The target is a bacterial DUF4160 domain-containing protein.

Target sequence: MPTISMFYGIIIRMLFMDTQQDHLPHLHVEYQGKRAVISIPEGNLLEGDLPAKKLRLVQAWVAIHEDELMADWALAVNGEPVFPIDPLR

Starting minibinder sequence: SERRRRGAESPAFKREFYALARRHFGPDATDDELDAYIEFFFSNPGETARRLAEYPANKDDDSDADVDFIIAALIYSFLMHKALAA

Here is the predicted structure of the unmutated complex.
């Protein structure tokens, strides 16, 4: 699962898999062994759990990079490599 | 510093800051409140950069106000970098 960004101990990954996802654009997020699935461009917590303040940081990053995230999602859906996105810094 | 000032004062910069900031602070955040953030970050770039650089990866005891400040500063920093690159 490709890592597209990392910041504040948070790892952001993007992977499209027909069998694992309901077609909603999303990210896989990991923080200190906790895992979450977060919608894009909305930033909603779809599955899993993150500490509330880390979720706020992920949501801020999603808002900043909305266009890049949706472009990467389109690549992933077509089976093409996704690009890294600048961290929240 | 004049290039930085022009970026921070542009109507486009302020519109983008308001839009991104309101996604996190809610629609009730006033222009005056958001302008106070912009003014603080513009006037205190060293302190802002220090607080961003020192924000720890594993700190879970931050107040909501601390996280609010960090998020506002990161939005400002992103938009300022974008404005200077243009």
């Amino acid at each position: 699962m490709p890592t597209i960004s990392m910041f504040y101990g948070i790892i952001i990954r993007m992977l499209f898999m027909d069998t694992q996802q309901d077609h909603l654009p999303h990210l896989h997020v990991e923080y200190q062994g906790k895992r979450a699935v977060i919608s894009i461009p909305e930033g909603n917590l779809l599955e899993g759990d993150l500490p509330a303040k880390k979720l706020r940081l992920v949501q801020a990053w999603v808002a900043i990079h909305e266009d890049e995230l949706m472009a990467d999602w389109a690549l992933a859906v077509n089976g093409e490599p996704v690009f890294p996105i600048d961290p929240l810094r | 510093s004049e290039r930085r000032r022009r970026g921070a004062e542009s109507p486009a910069f302020k519109r983008e800051f308001y839009a991104l900031a309101r996604r996190h602070f809610g629609p009730d955040a006033t222009d005056d409140e958001l302008d106070a953030y912009i003014e603080f970050f513009f006037s205190n770039p060293g302190e802002t950069a220090r607080r961003l650089a020192e924000y720890p990866a594993n700190k879970d005891d931050d107040s909501d106000a601390d996280v609010d400040f960090i998020i506002a500063a990161l939005i400002y920093s992103f938009l300022m970098h974008k404005a200077l690159a243009a």

Every structure and binding effect described here is computed, not measured.

Carrying I75->F, the complex appears far less stable in the prediction than it does with the starting design, our first baseline. The binder's I75 sits in helix 5 and rests against the target's I64. With phenylalanine there, no reliable binding arrangement emerges, perhaps because the larger ring lacks room in this version of the interface.

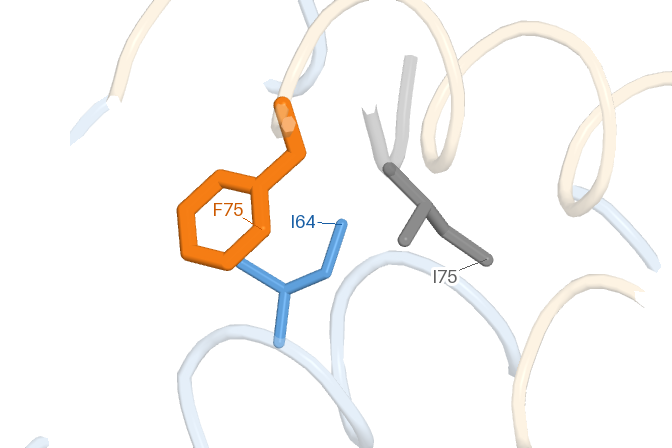
I75->F near the target's I64, with the mutant overlaid on the baseline pose, the old side chain in gray, the new one in orange and the target residue in blue. Only one of the repeated predictions is pictured each time, with dashes for its possible hydrogen bonds; the text follows the consensus of the predictions, so the two can differ.

For the L52->F mutant, the computed verdict is strongly detrimental. The binder's L52, in helix 4, only grazes the target's Y8, yet the mutant cannot be placed on the target with confidence. So slight a contact does not explain the loss, though the ring might disturb the binder's own packing.

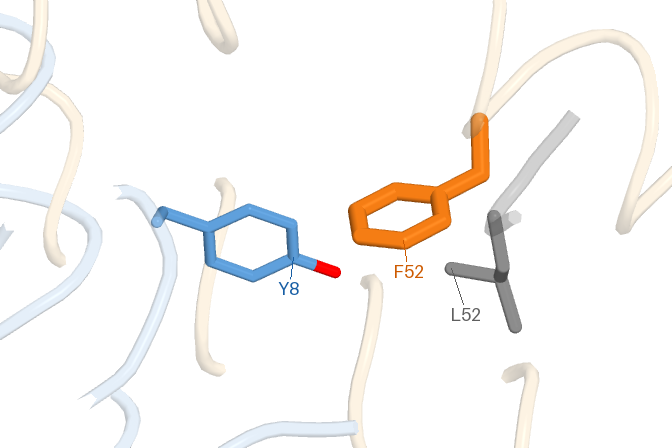
L52->F overlaid on the baseline pose, beside the target's Y8.

The binder with R23->L + N58->M is predicted to bind far less avidly than the baseline. Its R23, in helix 2, forms a salt bridge with the target's E66, hydrogen-bonds to the backbone of P41 and leans on A63. Its loop residue N58 hydrogen-bonds to the target's Q32. Hydrophobic replacements cannot reproduce those polar links, which may be why the mutant has no convincing pose.

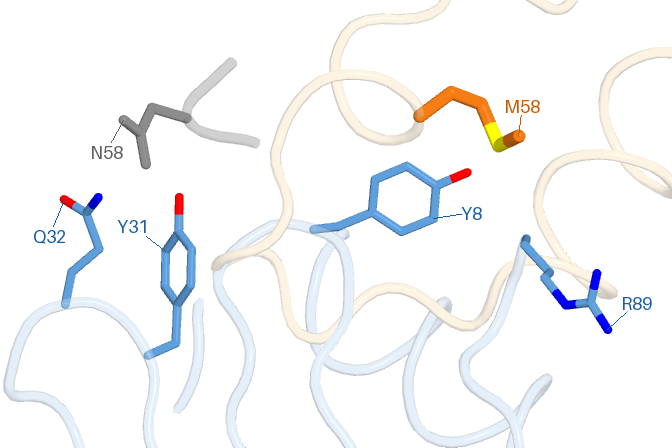
N58->M overlaid on the baseline pose, with the target's Y8, Y31, Q32 and R89.

When F78->W modifies the binder, its predicted affinity holds about steady. F78, in helix 5, lies against the target's I64, and tryptophan keeps that contact while reaching the target's H65. The extra surface brings no clear benefit, so phenylalanine stays.

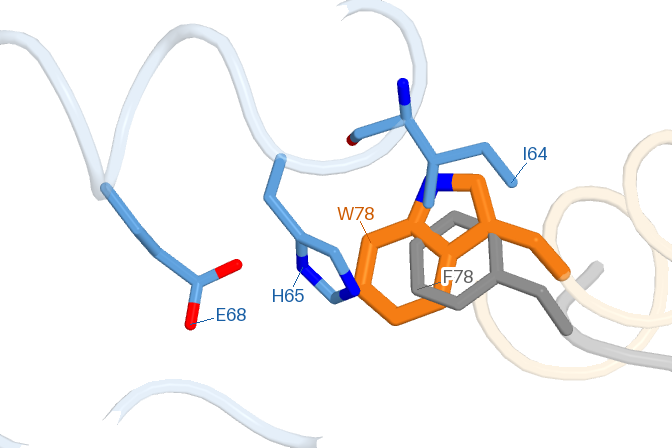
F78->W with the target's I64, H65 and E68.

If L52->V + D64->Y is built into the binder, the target is expected to find it a looser partner. The binder's L52 brushes the target's Y8, while D64, in helix 5, skims the target's K53 and R56. The mutant's placement is uncertain. Removing a negative charge near two basic residues could hurt, but so could shortening the leucine.

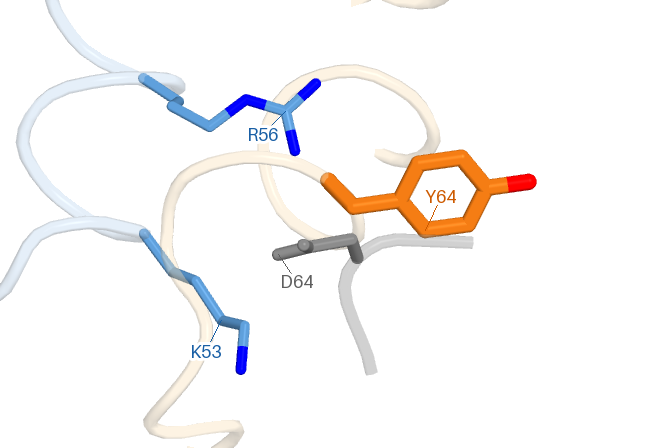
D64->Y overlaid on the baseline pose, near the target's K53 and R56.

With I75->T, the modelled complex looks much less stable than the baseline. Threonine is branched like isoleucine but smaller and polar, and it yields no dependable pose. It is probably a poor match for the target's hydrophobic I64, which the isoleucine touches. In the starting design, then, both a larger and a smaller residue fare badly here.

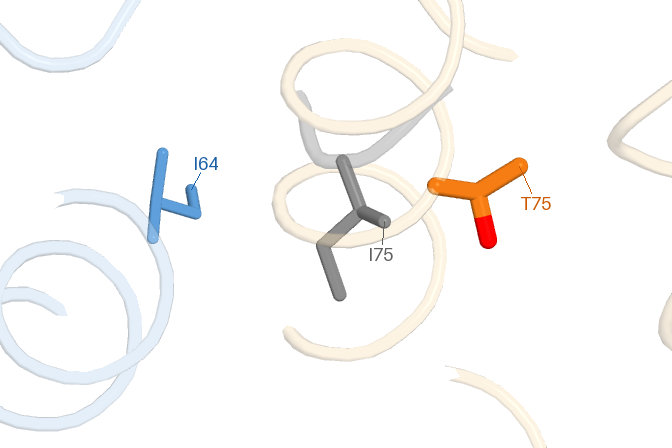
I75->T beside the target's I64.

The verdict on D62->L + L74->M is a large predicted benefit, and this mutant becomes the baseline. The binder's loop position 62 keeps its hydrogen bond to the target's K53, since that bond uses the binder's backbone. In helix 5, L74 touches the target's Y8, L88 and R89, whereas the more flexible methionine settles against L88.

Contacts also shift elsewhere. The binder's D60 gains a hydrogen bond to the target's Q32, and its V67 and I70 now meet the target's L57 and Y8, respectively. Meanwhile, its L20 and R23 leave the target's A63, and R23 loses its bond to the target's P41. The gain may come from this reseating of the binder, and neither change can be credited alone.

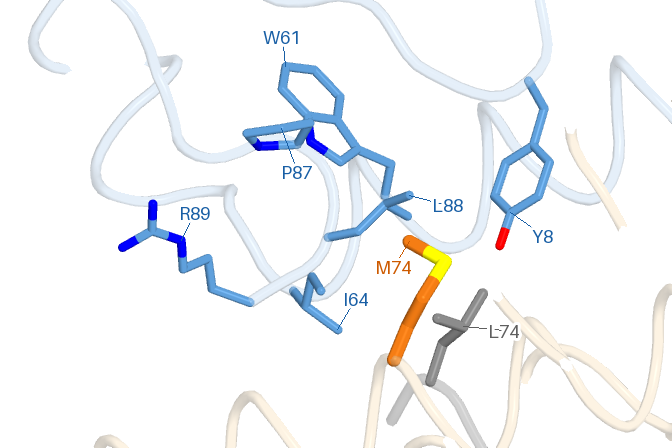
L74->M among the target's Y8, W61, I64, P87, L88 and R89.

The binder with F25->I + I75->F is expected to bind more avidly than the baseline, and both changes are carried forward. Its position 25, in helix 2, only grazes the target's R56 with either residue. I75 has no lasting target contact in the baseline, but F75 reaches the target's A60 and I64.

This is the same phenylalanine that fares so badly in the starting design. The reseated interface may now have room for a ring, or shrinking the binder's F25 may supply that room. Either way, the effect of a change depends on the sequence around it.

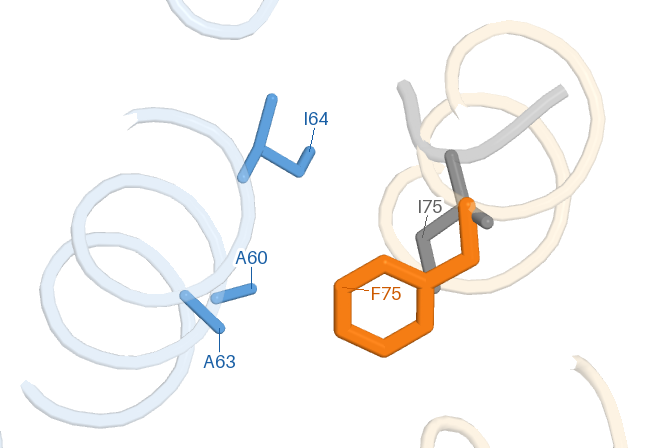
I75->F with the target's A60, A63 and I64.

Modified by P56->E, the binder rises in predicted affinity, giving a new baseline. Its P56, in helix 4, makes only glancing contact with the target's Y8. Glutamate lies against that ring and forms a salt bridge with the target's R89, although the binder's L62 loses its contact with Y8. The new charge pair is a likely reason for the gain, and removing a proline may also suit the helix.

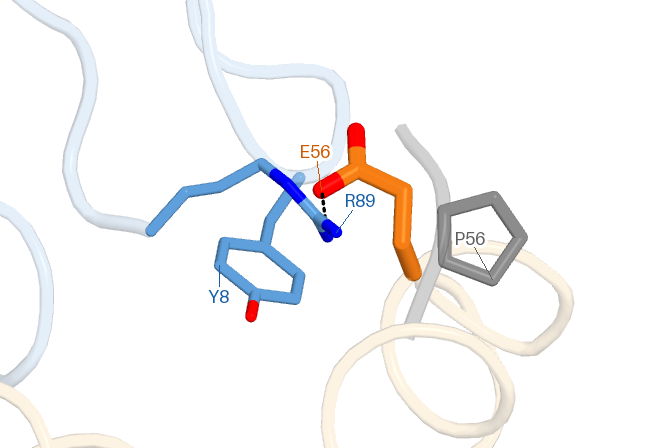
P56->E with the target's Y8 and R89.

Engineer H24->F + Y55->P into the binder, and the target is predicted to find it a far looser partner. In helix 2, F24 keeps histidine's backbone hydrogen bond to the target's R56 and its contacts with Q59 and A63, and adds A60. In helix 4, P55 loses tyrosine's light touch on the target's Y8, while the binder's K59 comes away from the target's G9. A proline distorting the helix is a plausible cause, though the two changes are not tested separately.

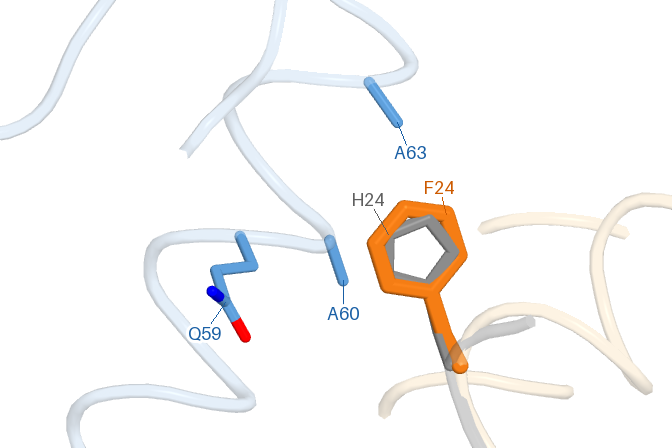
H24->F with the target's Q59, A60 and A63.

Carrying F78->Y, the modelled complex appears about as stable as the baseline, which stays in place. Either ring rests on the target's I64, and the binder's E56 picks up a hydrogen bond to the backbone of the target's Y8 without clear benefit. Together with the tryptophan result, this suggests that position 78 accepts a range of aromatic side chains.

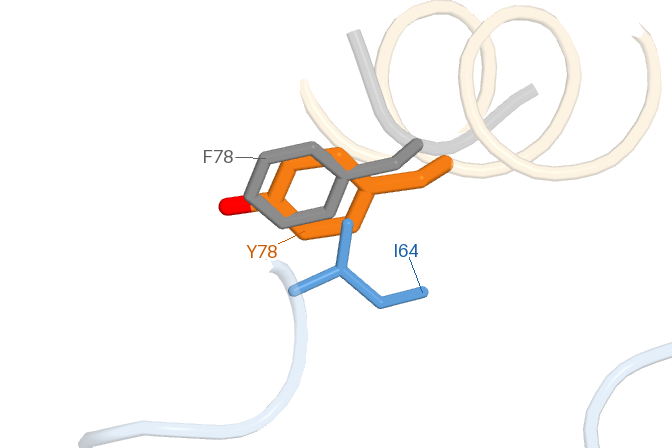
F78->Y beside the target's I64.

For Y55->S + K59->P, the computed effect is inconsequential, and neither change is kept. Serine brushes the target's Y8 much as tyrosine does. In the binder's loop, P59 gives up lysine's contact with the target's G9 but retains the packing against Y8 and the backbone hydrogen bond to K54. Position 55 apparently does not need its ring, which adds to the suspicion that proline there harms the backbone.

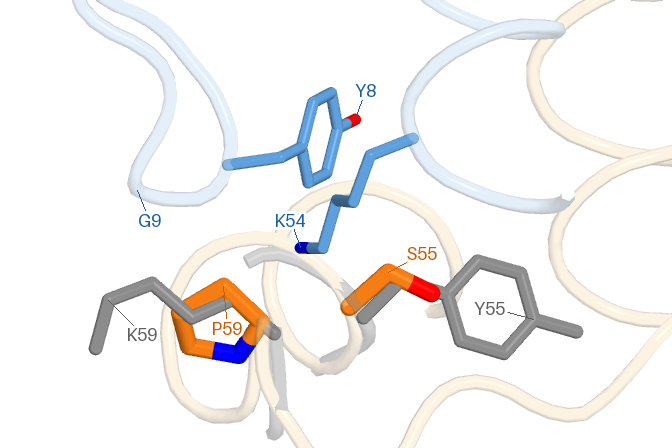
Y55->S + K59->P with the target's Y8, G9 and K54.

The binder with L52->W + I70->M should, by prediction, bind much less avidly than the baseline. Its L52 only skims the target's Y8 and R89, but I70, in helix 5, nestles among the target's Y8, L57 and L88. No trustworthy pose emerges for the mutant. Methionine may fit that hydrophobic patch poorly, or tryptophan may be the problem, since the earlier mutants that replace L52 also lose ground.

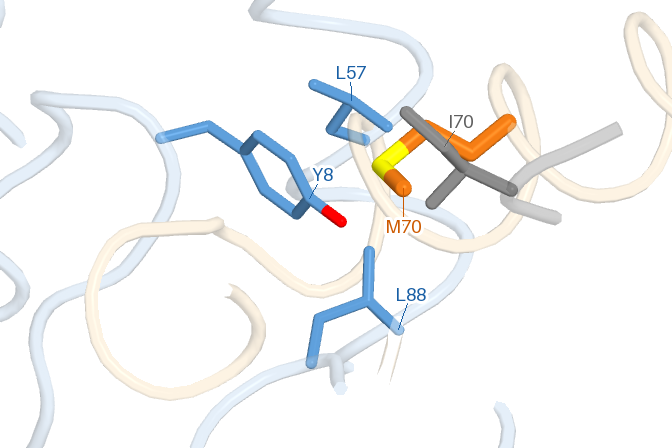
I70->M overlaid on the baseline pose, with the target's Y8, L57 and L88.

When the binder is altered by A53->G + V67->K, its predicted affinity falls sharply. Its A53, in helix 4, has no persistent target contact, while V67, in helix 5, sits against the target's K53, R56 and L57. The mutant's binding geometry is unresolved. Lysine would bring a positive charge up against two others, and glycine tends to weaken helices, so either could contribute.

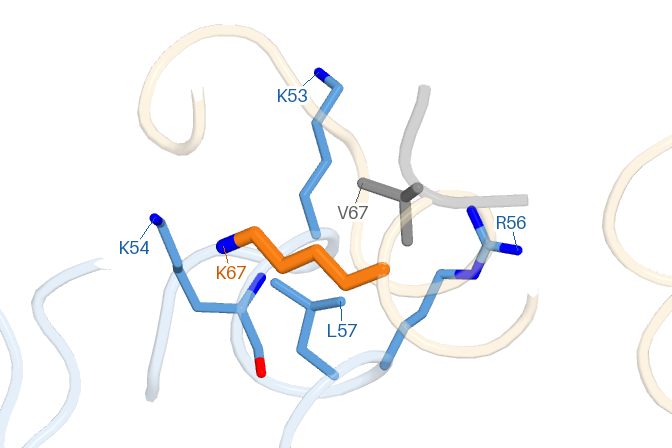
V67->K overlaid on the baseline pose, with the target's K53, K54, R56 and L57.

If K59->Y + I71->V goes into the binder, the target is expected to find it an essentially unchanged partner, so the baseline stands. Y59 keeps the loop's contacts with the target's Y8 and G9 and its backbone bond to K54, and also reaches Y31. In helix 5, V71 still touches the target's A60 but loses isoleucine's contact with R56. The changes could each be neutral, or they could offset one another.

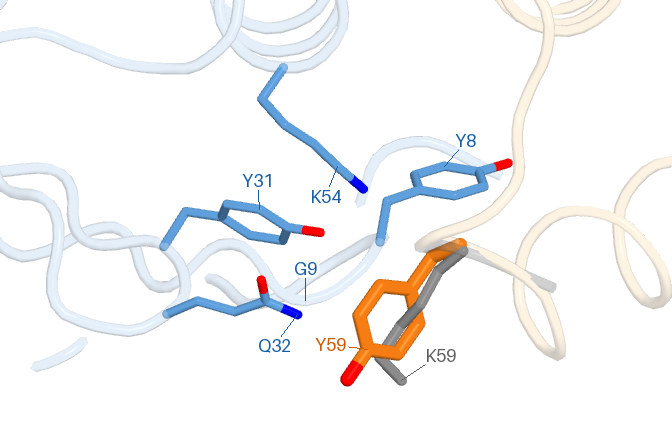
K59->Y with the target's Y8, G9, Y31, Q32 and K54.

With K59->M + D64->E, the computed complex looks about as stable as the baseline, and the pair is not adopted. Methionine preserves lysine's contacts with the target's Y8, G9 and K54. Glutamate reaches further than aspartate, turning faint contacts into packing against the target's K53 and a salt bridge with R56. However, the binder's E56 slips off the target's Y8. An added salt bridge does not guarantee a better design.

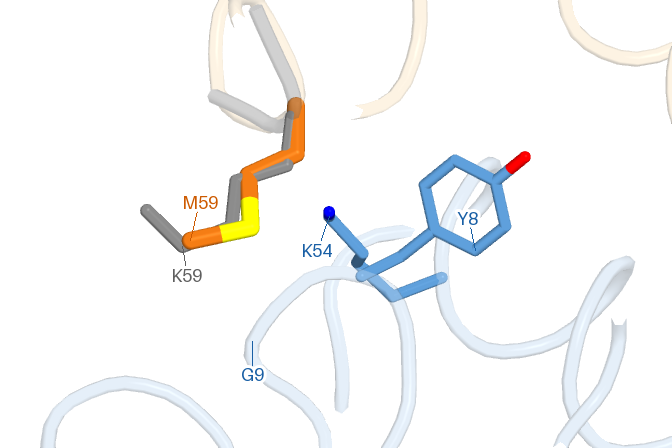
K59->M with the target's Y8, G9 and K54.

The binder with H24->I + F78->I is predicted to bind less avidly than the baseline. I24 keeps histidine's contacts with the target's Q59 and A63 and adds A60, but lacks the backbone hydrogen bond to R56. I78 still meets the target's I64. Elsewhere, the binder's R23 gains a salt bridge with the target's E66, while its E56 stops packing against the target's Y8. The lost contacts or the missing ring at position 78 might account for the decline.

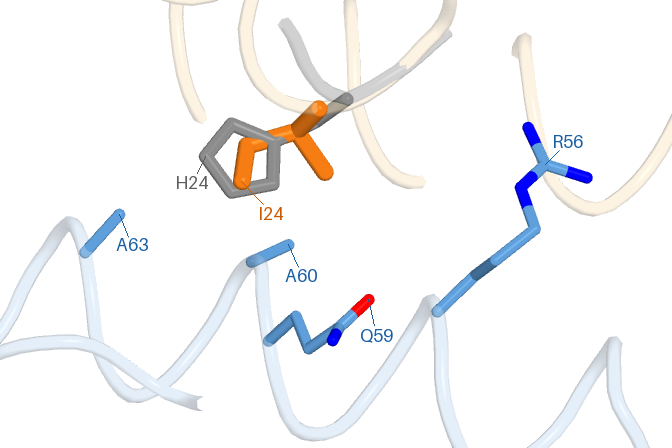
H24->I with the target's R56, Q59, A60 and A63.

With I71->V as the only change, the binder's predicted affinity holds roughly steady, and isoleucine is retained. Valine again keeps the contact with the target's A60 and gives up the one with R56. That contact seems dispensable, which suggests that K59->Y is also close to neutral in the earlier pairing.

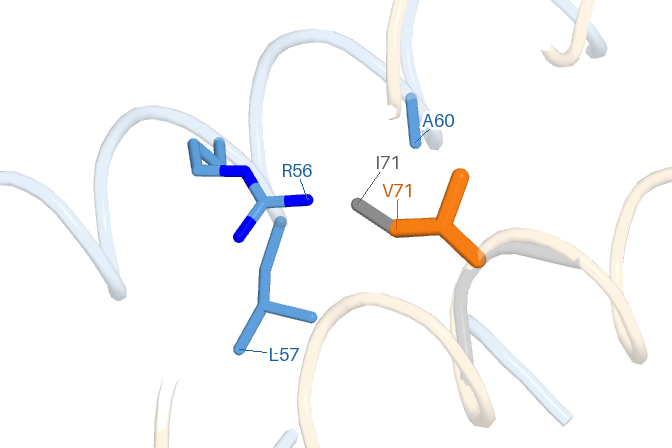
I71->V with the target's R56, L57 and A60.

The best design overall carries F25->I + P56->E + D62->L + L74->M + I75->F. It is predicted to bind far better than the starting design, and its interface is modelled with confidence.

Final sequence: SERRRRGAESPAFKREFYALARRHIGPDATDDELDAYIEFFFSNPGETARRLAEYEANKDDLSDADVDFIIAAMFYSFLMHKALAA

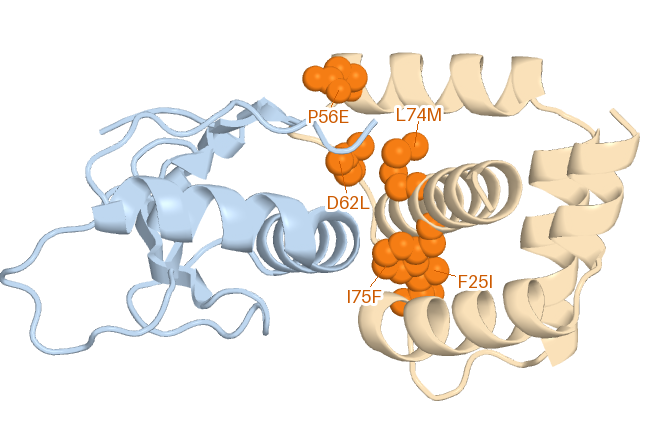
The whole final complex, with the target in pale blue, the binder in pale orange and the side chains that differ from the start as orange spheres.

For this target, the predictions favor a binder that presents a hydrophobic face along helix 5. Its V67 and I70 cover the target's L57, with I70 also touching Y8 and L88, and its M74 meets the target's L88 and R89. Position 71 can be isoleucine or valine against the target's A60, and position 78 can be phenylalanine, tyrosine or tryptophan against the target's I64. M74 is favored together with L62, and F75 only in a design that also has those two and I25.

Around that face, the favored design pairs acids with the target's arginines: the binder's E56 with R89, and its D68 with R56. The binder's D60 hydrogen-bonds to the target's Y31 and Q32, while its H24 and position 59 bond through their backbones to the target's R56 and K54. Position 59 tolerates quite varied side chains.

The predictions argue against threonine at binder position 75 and against replacing L52, particularly with a ring. With less certainty, because the changes come in pairs, they also discourage a positive charge at 67, proline at 55 or glycine at 53, isoleucines at 24 and 78 together, and making both 23 and 58 hydrophobic.